User: The target is an S100-G-like protein from Acipenseroidei, possibly a single domain of it, and the binder is a nanobody.

Target sequence: MSGLQPLEKNLLEIIALFNRYAKKEGHTKTLSKREASELISKELPNFMGKCDPKNVPDLDGDGEMTFEEFTVMILTVANAFNEMINSY

Starting nanobody: DVQLVESGGGVVQPGGSLRLSCVASGYTFSGAPVGWYRQAPGKEREKVAHIFSNAIRLYADSAKGRFTISRDESKNTVYLQMNSLRPEDTAAYYCRAQDVLKGEDYWGQGTLVTVSS

Computed backbone of the complex, before any changes:
Amino acid sequence: MSGLQPLEKNLLEIIALFNRYAKKEGHTKTLSKREASELISKELPNFMGKCDPKNVPDLDGDGEMTFEEFTVMILTVANAFNEMINSY
Amino acid sequence: DVQLVESGGGVVQPGGSLRLSCVASGYTFSGAPVGWYRQAPGKEREKVAHIFSNAIRLYADSAKGRFTISRDESKNTVYLQMNSLRPEDTAAYYCRAQDVLKGEDYWGQGTLVTVSS
């Protein structure tokens, strides 16, 4: 923890966050739509509000989100908000 | 399908006030970033204000101190309160909602605001 730069800490927190939600049900290395919607609702309430599981992206249609898909979603959210904020 | 309908525009004298409403129908509007934009004749559409879910409100310099954006989640509605209106505020005003996860934009048809003596 000490000696890590802020970005390194943020990345470890993202990893830890994914793993915490992925252990609740289903496969331990993926998020179900329910786990993903819970993560979004609890961890991004000011950006995303409440998220219904049916609104969670499902890129390959199997109802599960890998860590790779999770990182794409997080960066998609960050990019959208960056564009909105910087346009002012 | 999400459908946005603006209302509350009209003709008002300088210094007057108007309150615009944007009502969403279809899927629940909650959590989406919502913005107000305007376009005067012969000009490009420009941002006026944005509200994110619950906490963050952003205003263009031309709107700061005069306009207030707000959200009533129970009515699936976003408002723009416009005070101290000036002739240069004359424009068509549009509501925009973004579905960030799907990457989709929704626009209303607009409501006209005319500020003239």
């Amino acid at each position: 923890m000490s000696g890590l730069q802020p970005l390194e800490k943020n990345l470890l927190e993202i990893i830890a966050l994914f793993n915490r939600y992925a252990k609740k049900e289903g496969h331990t290395k993926t998020l179900s739509k329910r786990e993903a919607s819970e993560l979004i609702s609890k961890e991004l309430p000011n950006f995303m509000g409440k998220c219904d599981p049916k609104n969670v992206p499902d890129l390959d249609g199997d109802g599960e989100m890998t860590f790779e898909e999770f990182t794409v979603m997080i960066l998609t959210v960050a990019n959208a908000f960056n564009e909105m904020i910087n346009s002012y | 399908d999400v459908q946005l309908v603006e209302s509350g525009g009209g003709v008002v004298q300088p210094g007057g006030s108007l309150r615009l409403s944007c009502v969403a129908s279809g899927y629940t509007f909650s959590g989406a970033p919502v913005g107000w934009y305007r376009q005067a004749p012969g000009k490009e559409r420009e941002k006026v204000a944005h509200i994110f879910s619950n906490a963050i409100r952003l205003y263009a310099d031309s709107a700061k101190g005069r306009f207030t954006i707000s959200r009533d989640e129970s009515k699936n509605t976003v408002y723009l309160q416009m005070n101290s209106l000036r002739p240069e505020d004359t424009a068509a005003y549009y509501c925009r909602a973004q579905d960030v996860l799907k990457g989709e934009d929704y626009w209303g048809q607009g409501t006209l605001v005319t500020v003239s003596s």

Where is the site?

Advisor: It spans target P45 to C51, nearby N55 and P57, and a largely hydrophobic helical stretch from M73 to the terminal Y88. Numbering is sequential along each chain, without an antibody scheme. All structures and binding outcomes here are computational estimates, and none has been measured.

User: What happens with S to W at position 30 and F to L at position 52?

Advisor: In CDR1, S30 has no steady contact, while F52 in CDR2 rests on target F81, M84 and I85. The variant is a better predicted binder and becomes the parent sequence, the design later swaps build on. W30 reaches target M48 and K50, and L52 keeps the same hydrophobic partners. Either swap could be responsible.

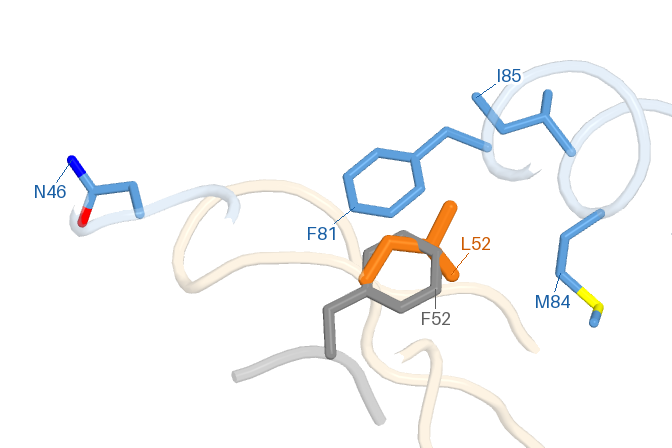
F to L at position 52 near target F81, M84 and I85, with the old side chain gray, the new orange and the target blue. These views use one predicted model apiece and draw its polar contacts as dashes; the text counts only contacts that most of the models share.

User: And W to G at position 30?

Advisor: This removes the ring lying against target M48 and K50. Predicted binding is about unchanged, so the parent sequence stays. G30 only grazes the target, but binder T28 and G31 gain backbone hydrogen bonds to target K50 and P45, perhaps compensating.

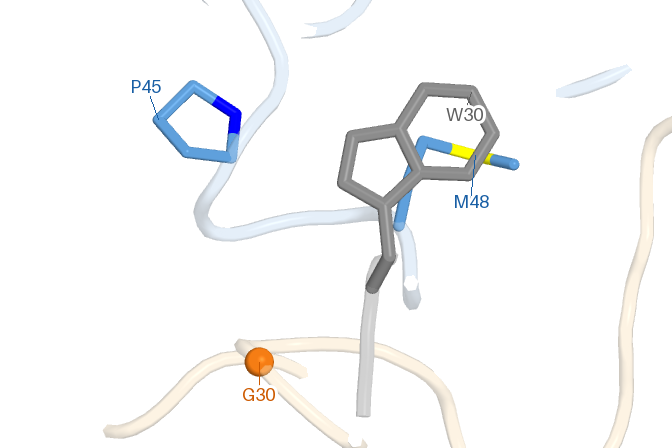
W to G at position 30 near target P45 and M48, with the old binder superimposed on the new pose.

User: How about W to V at position 30 with H to Y at position 50?

Advisor: W30 touches target M48 and K50, while H50 contacts target M84 and hydrogen-bonds to Y88. This is a far poorer predicted binder, with no reliable placement on the target. Since position 30 tolerates glycine, disruption around the histidine seems likelier, though neither swap is isolated.

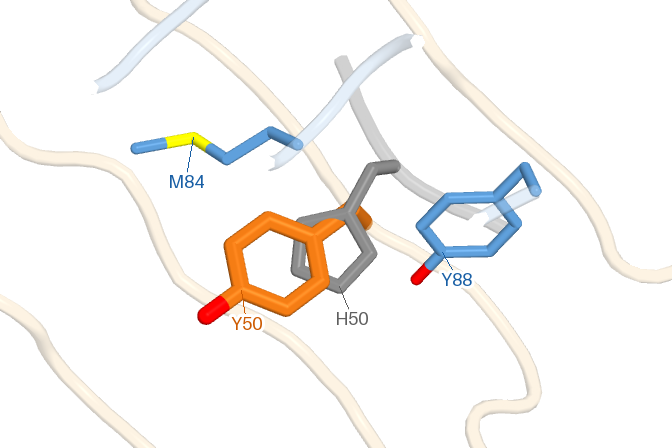
H to Y at position 50 near target M84 and Y88.

User: What does G to D at position 31 do?

Advisor: G31 brushes target F47, M48, G49 and F81. The variant is a comparable predicted binder and is not kept. D31 only skims target M48, so its charge probably escapes burial, while binder S53 and N54 gain hydrogen bonds to the target's N46 backbone.

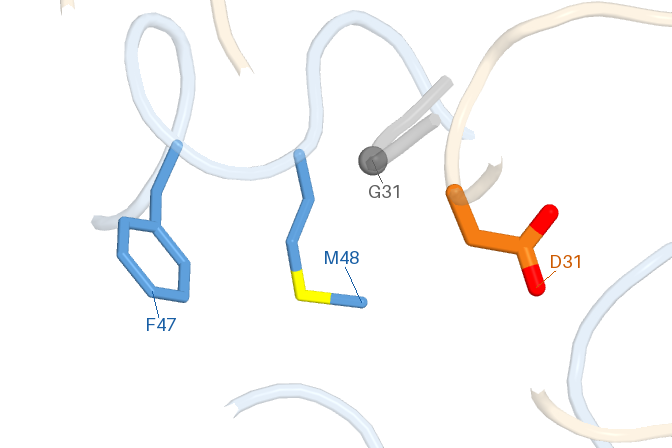
G to D at position 31 near target F47 and M48.

User: And W to S at position 30 with L to T at position 101?

Advisor: W30 meets target M48 and K50, and L101 in CDR3 covers target M73, T76 and V77. Together the swaps give a poorer predicted binder. S30 makes only glancing contact, and T101 touches target P57 instead of the helix. Shorter, more polar threonine may suit that hydrophobic patch less well.

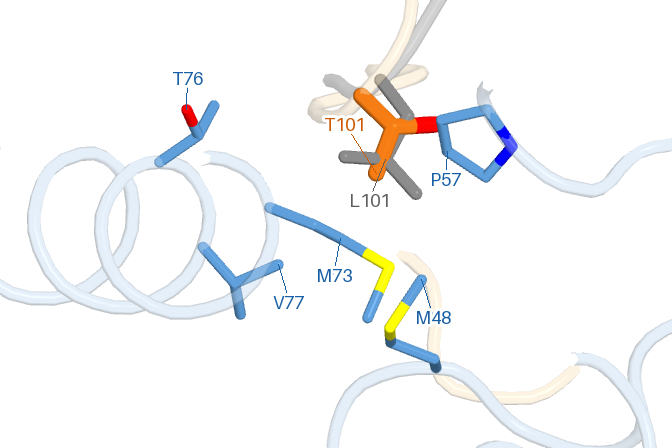
L to T at position 101 near target P57, M73, T76 and V77.

User: What about G to K at position 31 and L to R at position 52?

Advisor: G31 lightly touches target F47 to G49 and F81, and L52 sits on target F81, M84 and I85. The result is a much poorer predicted binder whose position cannot be modelled with confidence. Burying arginine's charge among hydrophobic residues is plausibly costly, although the lysine may contribute.

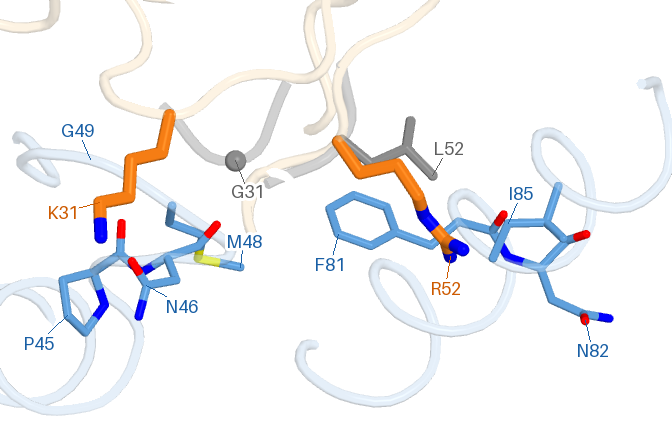
L to R at position 52 and G to K at position 31, overlaid on the parent's pose near target M48, F81 and I85.

User: And T to I at position 28?

Advisor: T28 just grazes target K50. The swap yields a better predicted binder, which becomes the parent sequence. I28 has no steady target contact, so its own contacts cannot explain the gain. CDR1 may settle differently: binder F29 now meets target M48, and binder P33 moves from target F81 to A80.

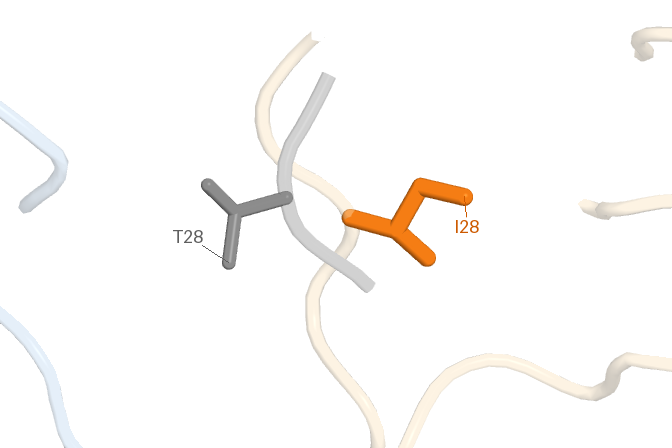
T to I at position 28, with the old binder superimposed on the new pose and no target residue close enough to draw.

User: How does G to A at position 31 fare?

Advisor: G31 now forms a backbone hydrogen bond with target F47. The variant is an equivalent predicted binder, leaving the parent sequence in place. A31 keeps the bond and adds target M48 and V77, but binder P33 loses target A80, possibly offsetting that.

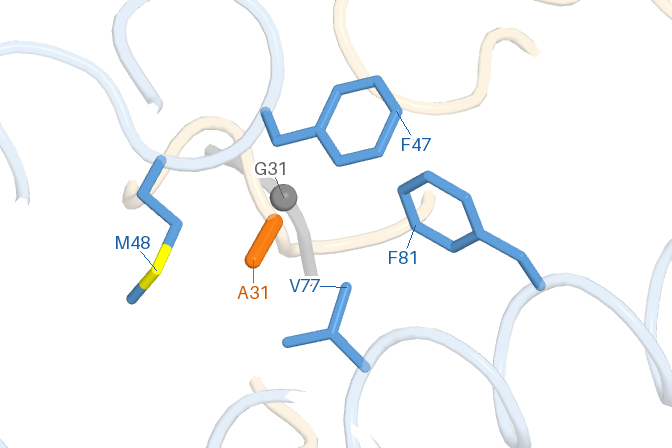
G to A at position 31 near target F47, M48 and V77.

User: And S to T at position 53 with L to F at position 58?

Advisor: In CDR2, S53 hydrogen-bonds to the target's N46 backbone and touches F47 and F81, while L58 lies against target M84, I85 and Y88. The pair makes a far poorer predicted binder. T53 loses the bond and target F81. F58 keeps its partners, but binder L52 loses target I85. Extra bulk at either position may displace the loop.

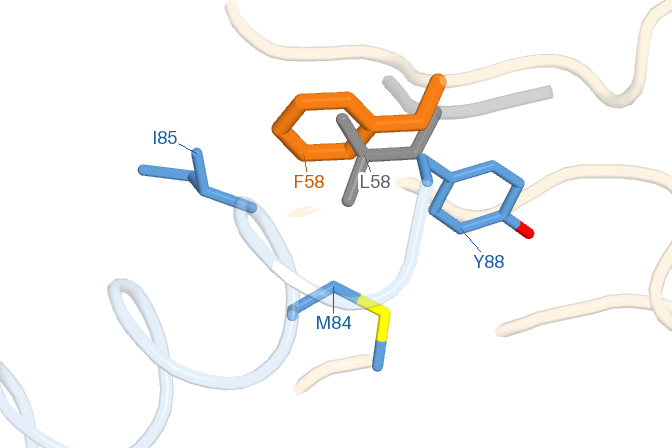
L to F at position 58 near target M84, I85 and Y88.

User: What about L to F at position 52 alone?

Advisor: L52 contacts target F81, M84 and I85. Restoring phenylalanine gives a poorer predicted binder. The ring touches the same residues, but binder P33, S53 and L101 lose target A80, F81 and V77, respectively. Leucine probably lets its neighbors sit closer.

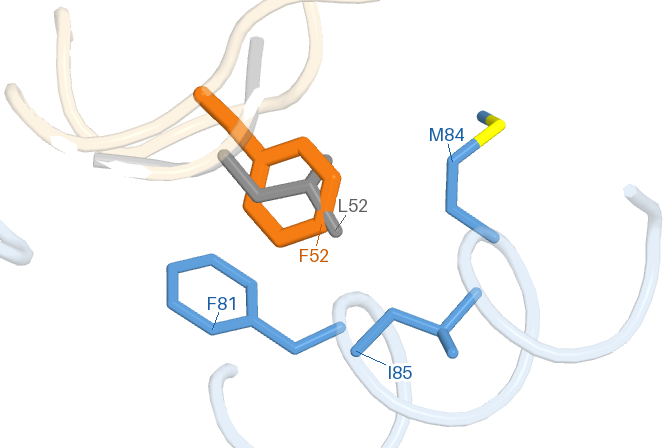
L to F at position 52 near target F81, M84 and I85.

User: And L to W at position 52?

Advisor: The swap replaces the same leucine against target F81, M84 and I85. It is a poorer predicted binder than the parent sequence. W52 gains target A80 and a hydrogen bond to the F47 backbone, but loses I85, and binder G31 loses its own bond to target F47. A large ring seems to crowd out other interactions.

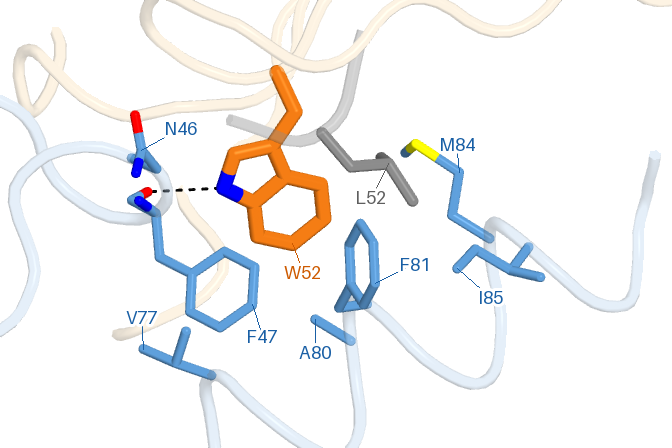
L to W at position 52 near target F47, A80, F81 and M84.

User: What does A to I at position 55 do?

Advisor: A55 in CDR2 has no steady target contact. With isoleucine the design is a better predicted binder, and it becomes the parent sequence. I55 rests against target N46 and F47, and binder S53 now hydrogen-bonds to the target's F47 backbone. The longer hydrophobic side chain likely covers surface that alanine cannot reach.

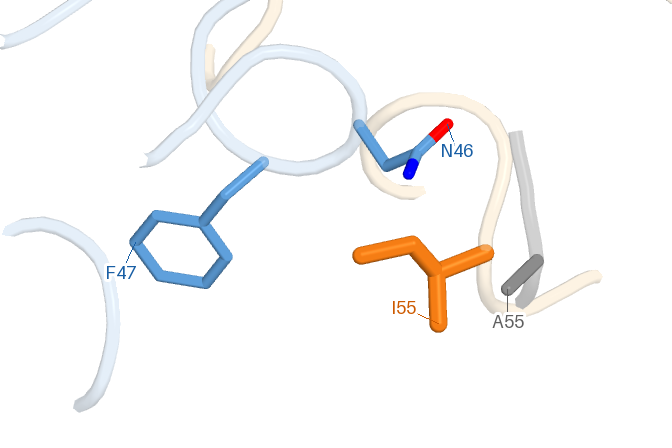
A to I at position 55 near target N46 and F47.

User: And G to A at position 31 in this parent sequence?

Advisor: G31 still has its backbone bond with target F47. The variant is neither a better nor a poorer predicted binder, so glycine stays. A31 contacts target M48 and V77 but lacks the bond, apparently an even trade.

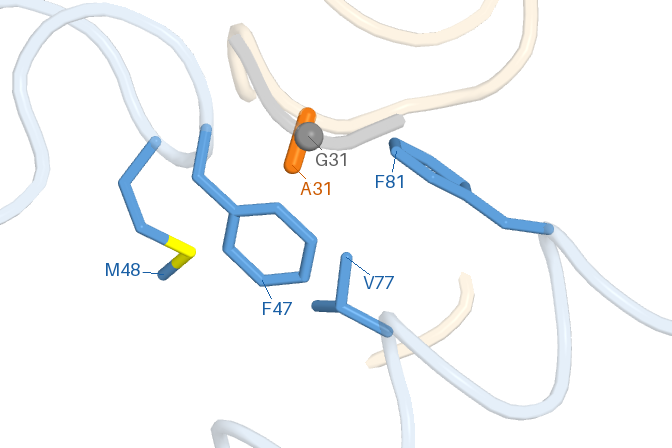
G to A at position 31 beside target F47, M48 and V77.

User: How about G to Q at position 31 with S to D at position 53?

Advisor: Both original residues hydrogen-bond to the target's F47 backbone, and S53 also touches F47 and F81. A poorer predicted binder results. Q31 loses its bond and only brushes target M48, while D53 bonds to the target's F47 and M48 backbones. Placing a charge beside two phenylalanines may cost more than those bonds return, but the swaps are not separated.

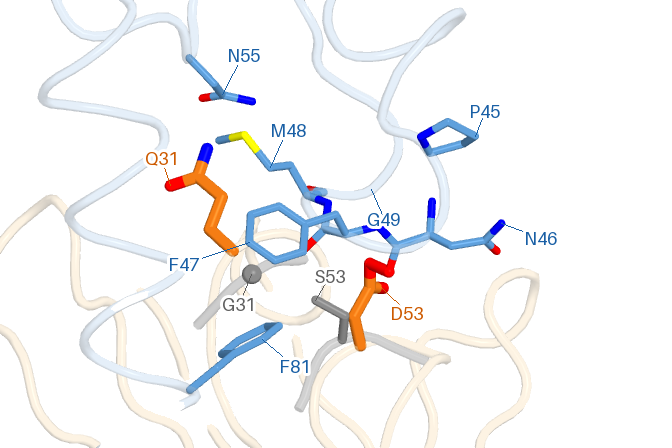
S to D at position 53 and G to Q at position 31 near target F47, M48 and F81.

User: And V to Y at position 100?

Advisor: V100 in CDR3 touches target T76 and A80. The variant is a similar predicted binder and is set aside. Y100 retains only target A80, so the larger ring apparently finds nothing more to grip.

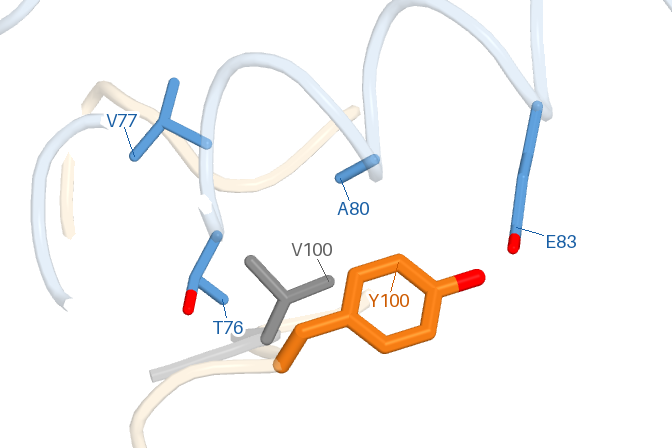
V to Y at position 100 near target T76 and A80.

User: What about P to I at position 33 and I to L at position 56?

Advisor: P33 skims target A80 and M84, and I56 skims target F81 and I85. Predicted binding stays about level, and neither swap is kept. I33 settles against target A80, F81 and M84, and L56 against I85. Binder F29 and W30 lose side-chain contact with target M48, which may cancel the gains.

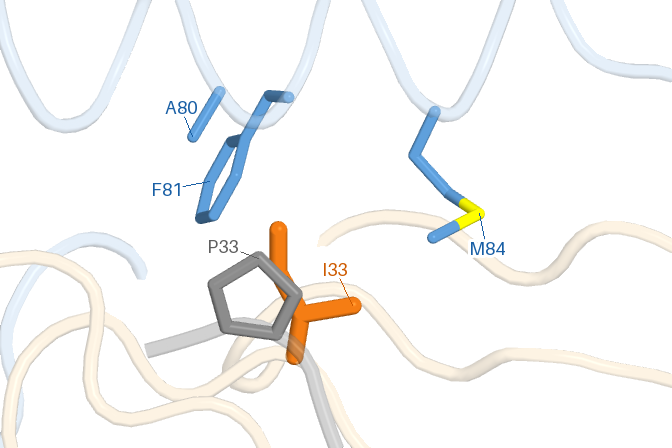
P to I at position 33 near target A80, F81 and M84.

User: And L to F at position 52 with Y to F at position 59?

Advisor: L52 lies on target F81, M84 and I85, while Y59 grazes target Y88. This combination is a poorer predicted binder. F59 still only grazes target Y88, F52 loses target I85, and binder S53 loses target F47 and F81. Position 52 is the likelier cause, given its earlier result alone.

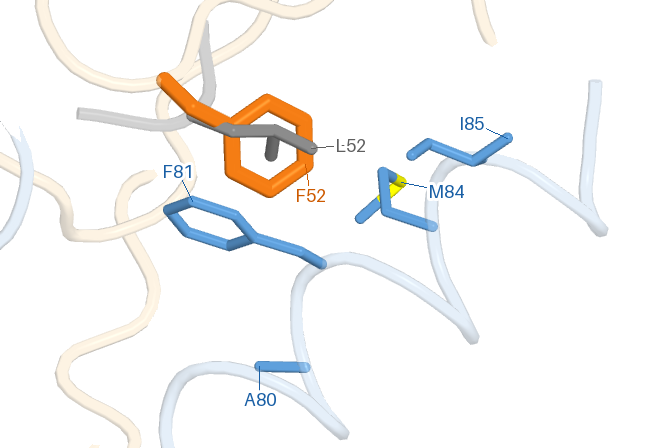
L to F at position 52 near target A80, F81, M84 and I85.

User: What happens with W to S at position 30 alone?

Advisor: W30 now hydrogen-bonds to the target's N46 and M48 backbones and contacts M48 and G49. Serine gives a comparable predicted binder, and the parent sequence stands. S30 keeps both interactions with target M48, while binder S53 picks up a bond to target N46. The ring appears dispensable.

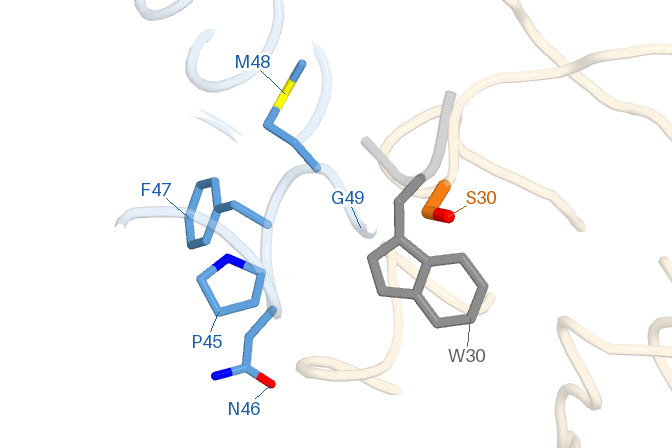
W to S at position 30 near target N46, M48 and G49.

User: And W to Y at position 30?

Advisor: The same tryptophan goes, with its bonds to target N46 and M48. The variant is about as good a predicted binder and is not adopted. Y30 lies against target M48 and G49 without those bonds, again suggesting a tolerant position.

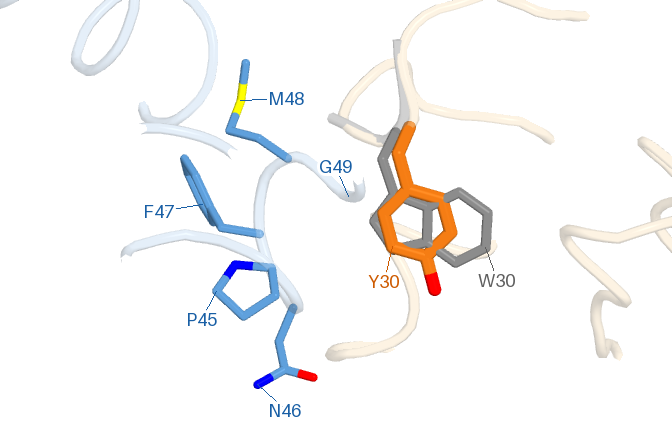
W to Y at position 30 near target N46, M48 and G49.

User: Which design is best overall, and what does this target want?

Advisor: The best carries T to I at position 28, S to W at position 30, F to L at position 52 and A to I at position 55. It is a far better predicted binder than the start, with a moderately confident modelled interface.

Final sequence: DVQLVESGGGVVQPGGSLRLSCVASGYIFWGAPVGWYRQAPGKEREKVAHILSNIIRLYADSAKGRFTISRDESKNTVYLQMNSLRPEDTAAYYCRAQDVLKGEDYWGQGTLVTVSS

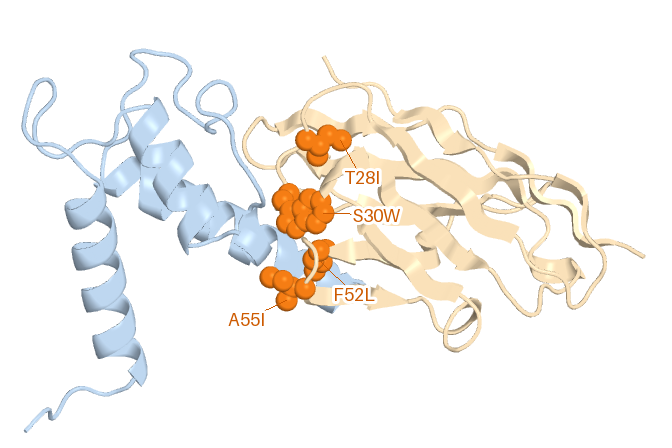
The whole final complex, target pale blue and binder pale orange, with side chains that differ from the start as orange spheres.

The predictions favor hydrophobic side chains of moderate size: binder L52 against target F81, M84 and I85, and binder I55 against target N46 and F47. They also favor binder I28, seemingly indirectly. Binder positions 30, 31 and 100 tolerate the single swaps tried.

On weaker evidence from paired swaps, they favor keeping binder H50 bonded to target Y88, small S53 beside target F47, L58 against target M84, I85 and Y88, and L101 against target M73, T76 and V77. They disfavor aromatic rings at binder position 52 and, less certainly, charges at 52 or 53. Extra contacts do not reliably improve predicted binding when neighboring residues lose theirs.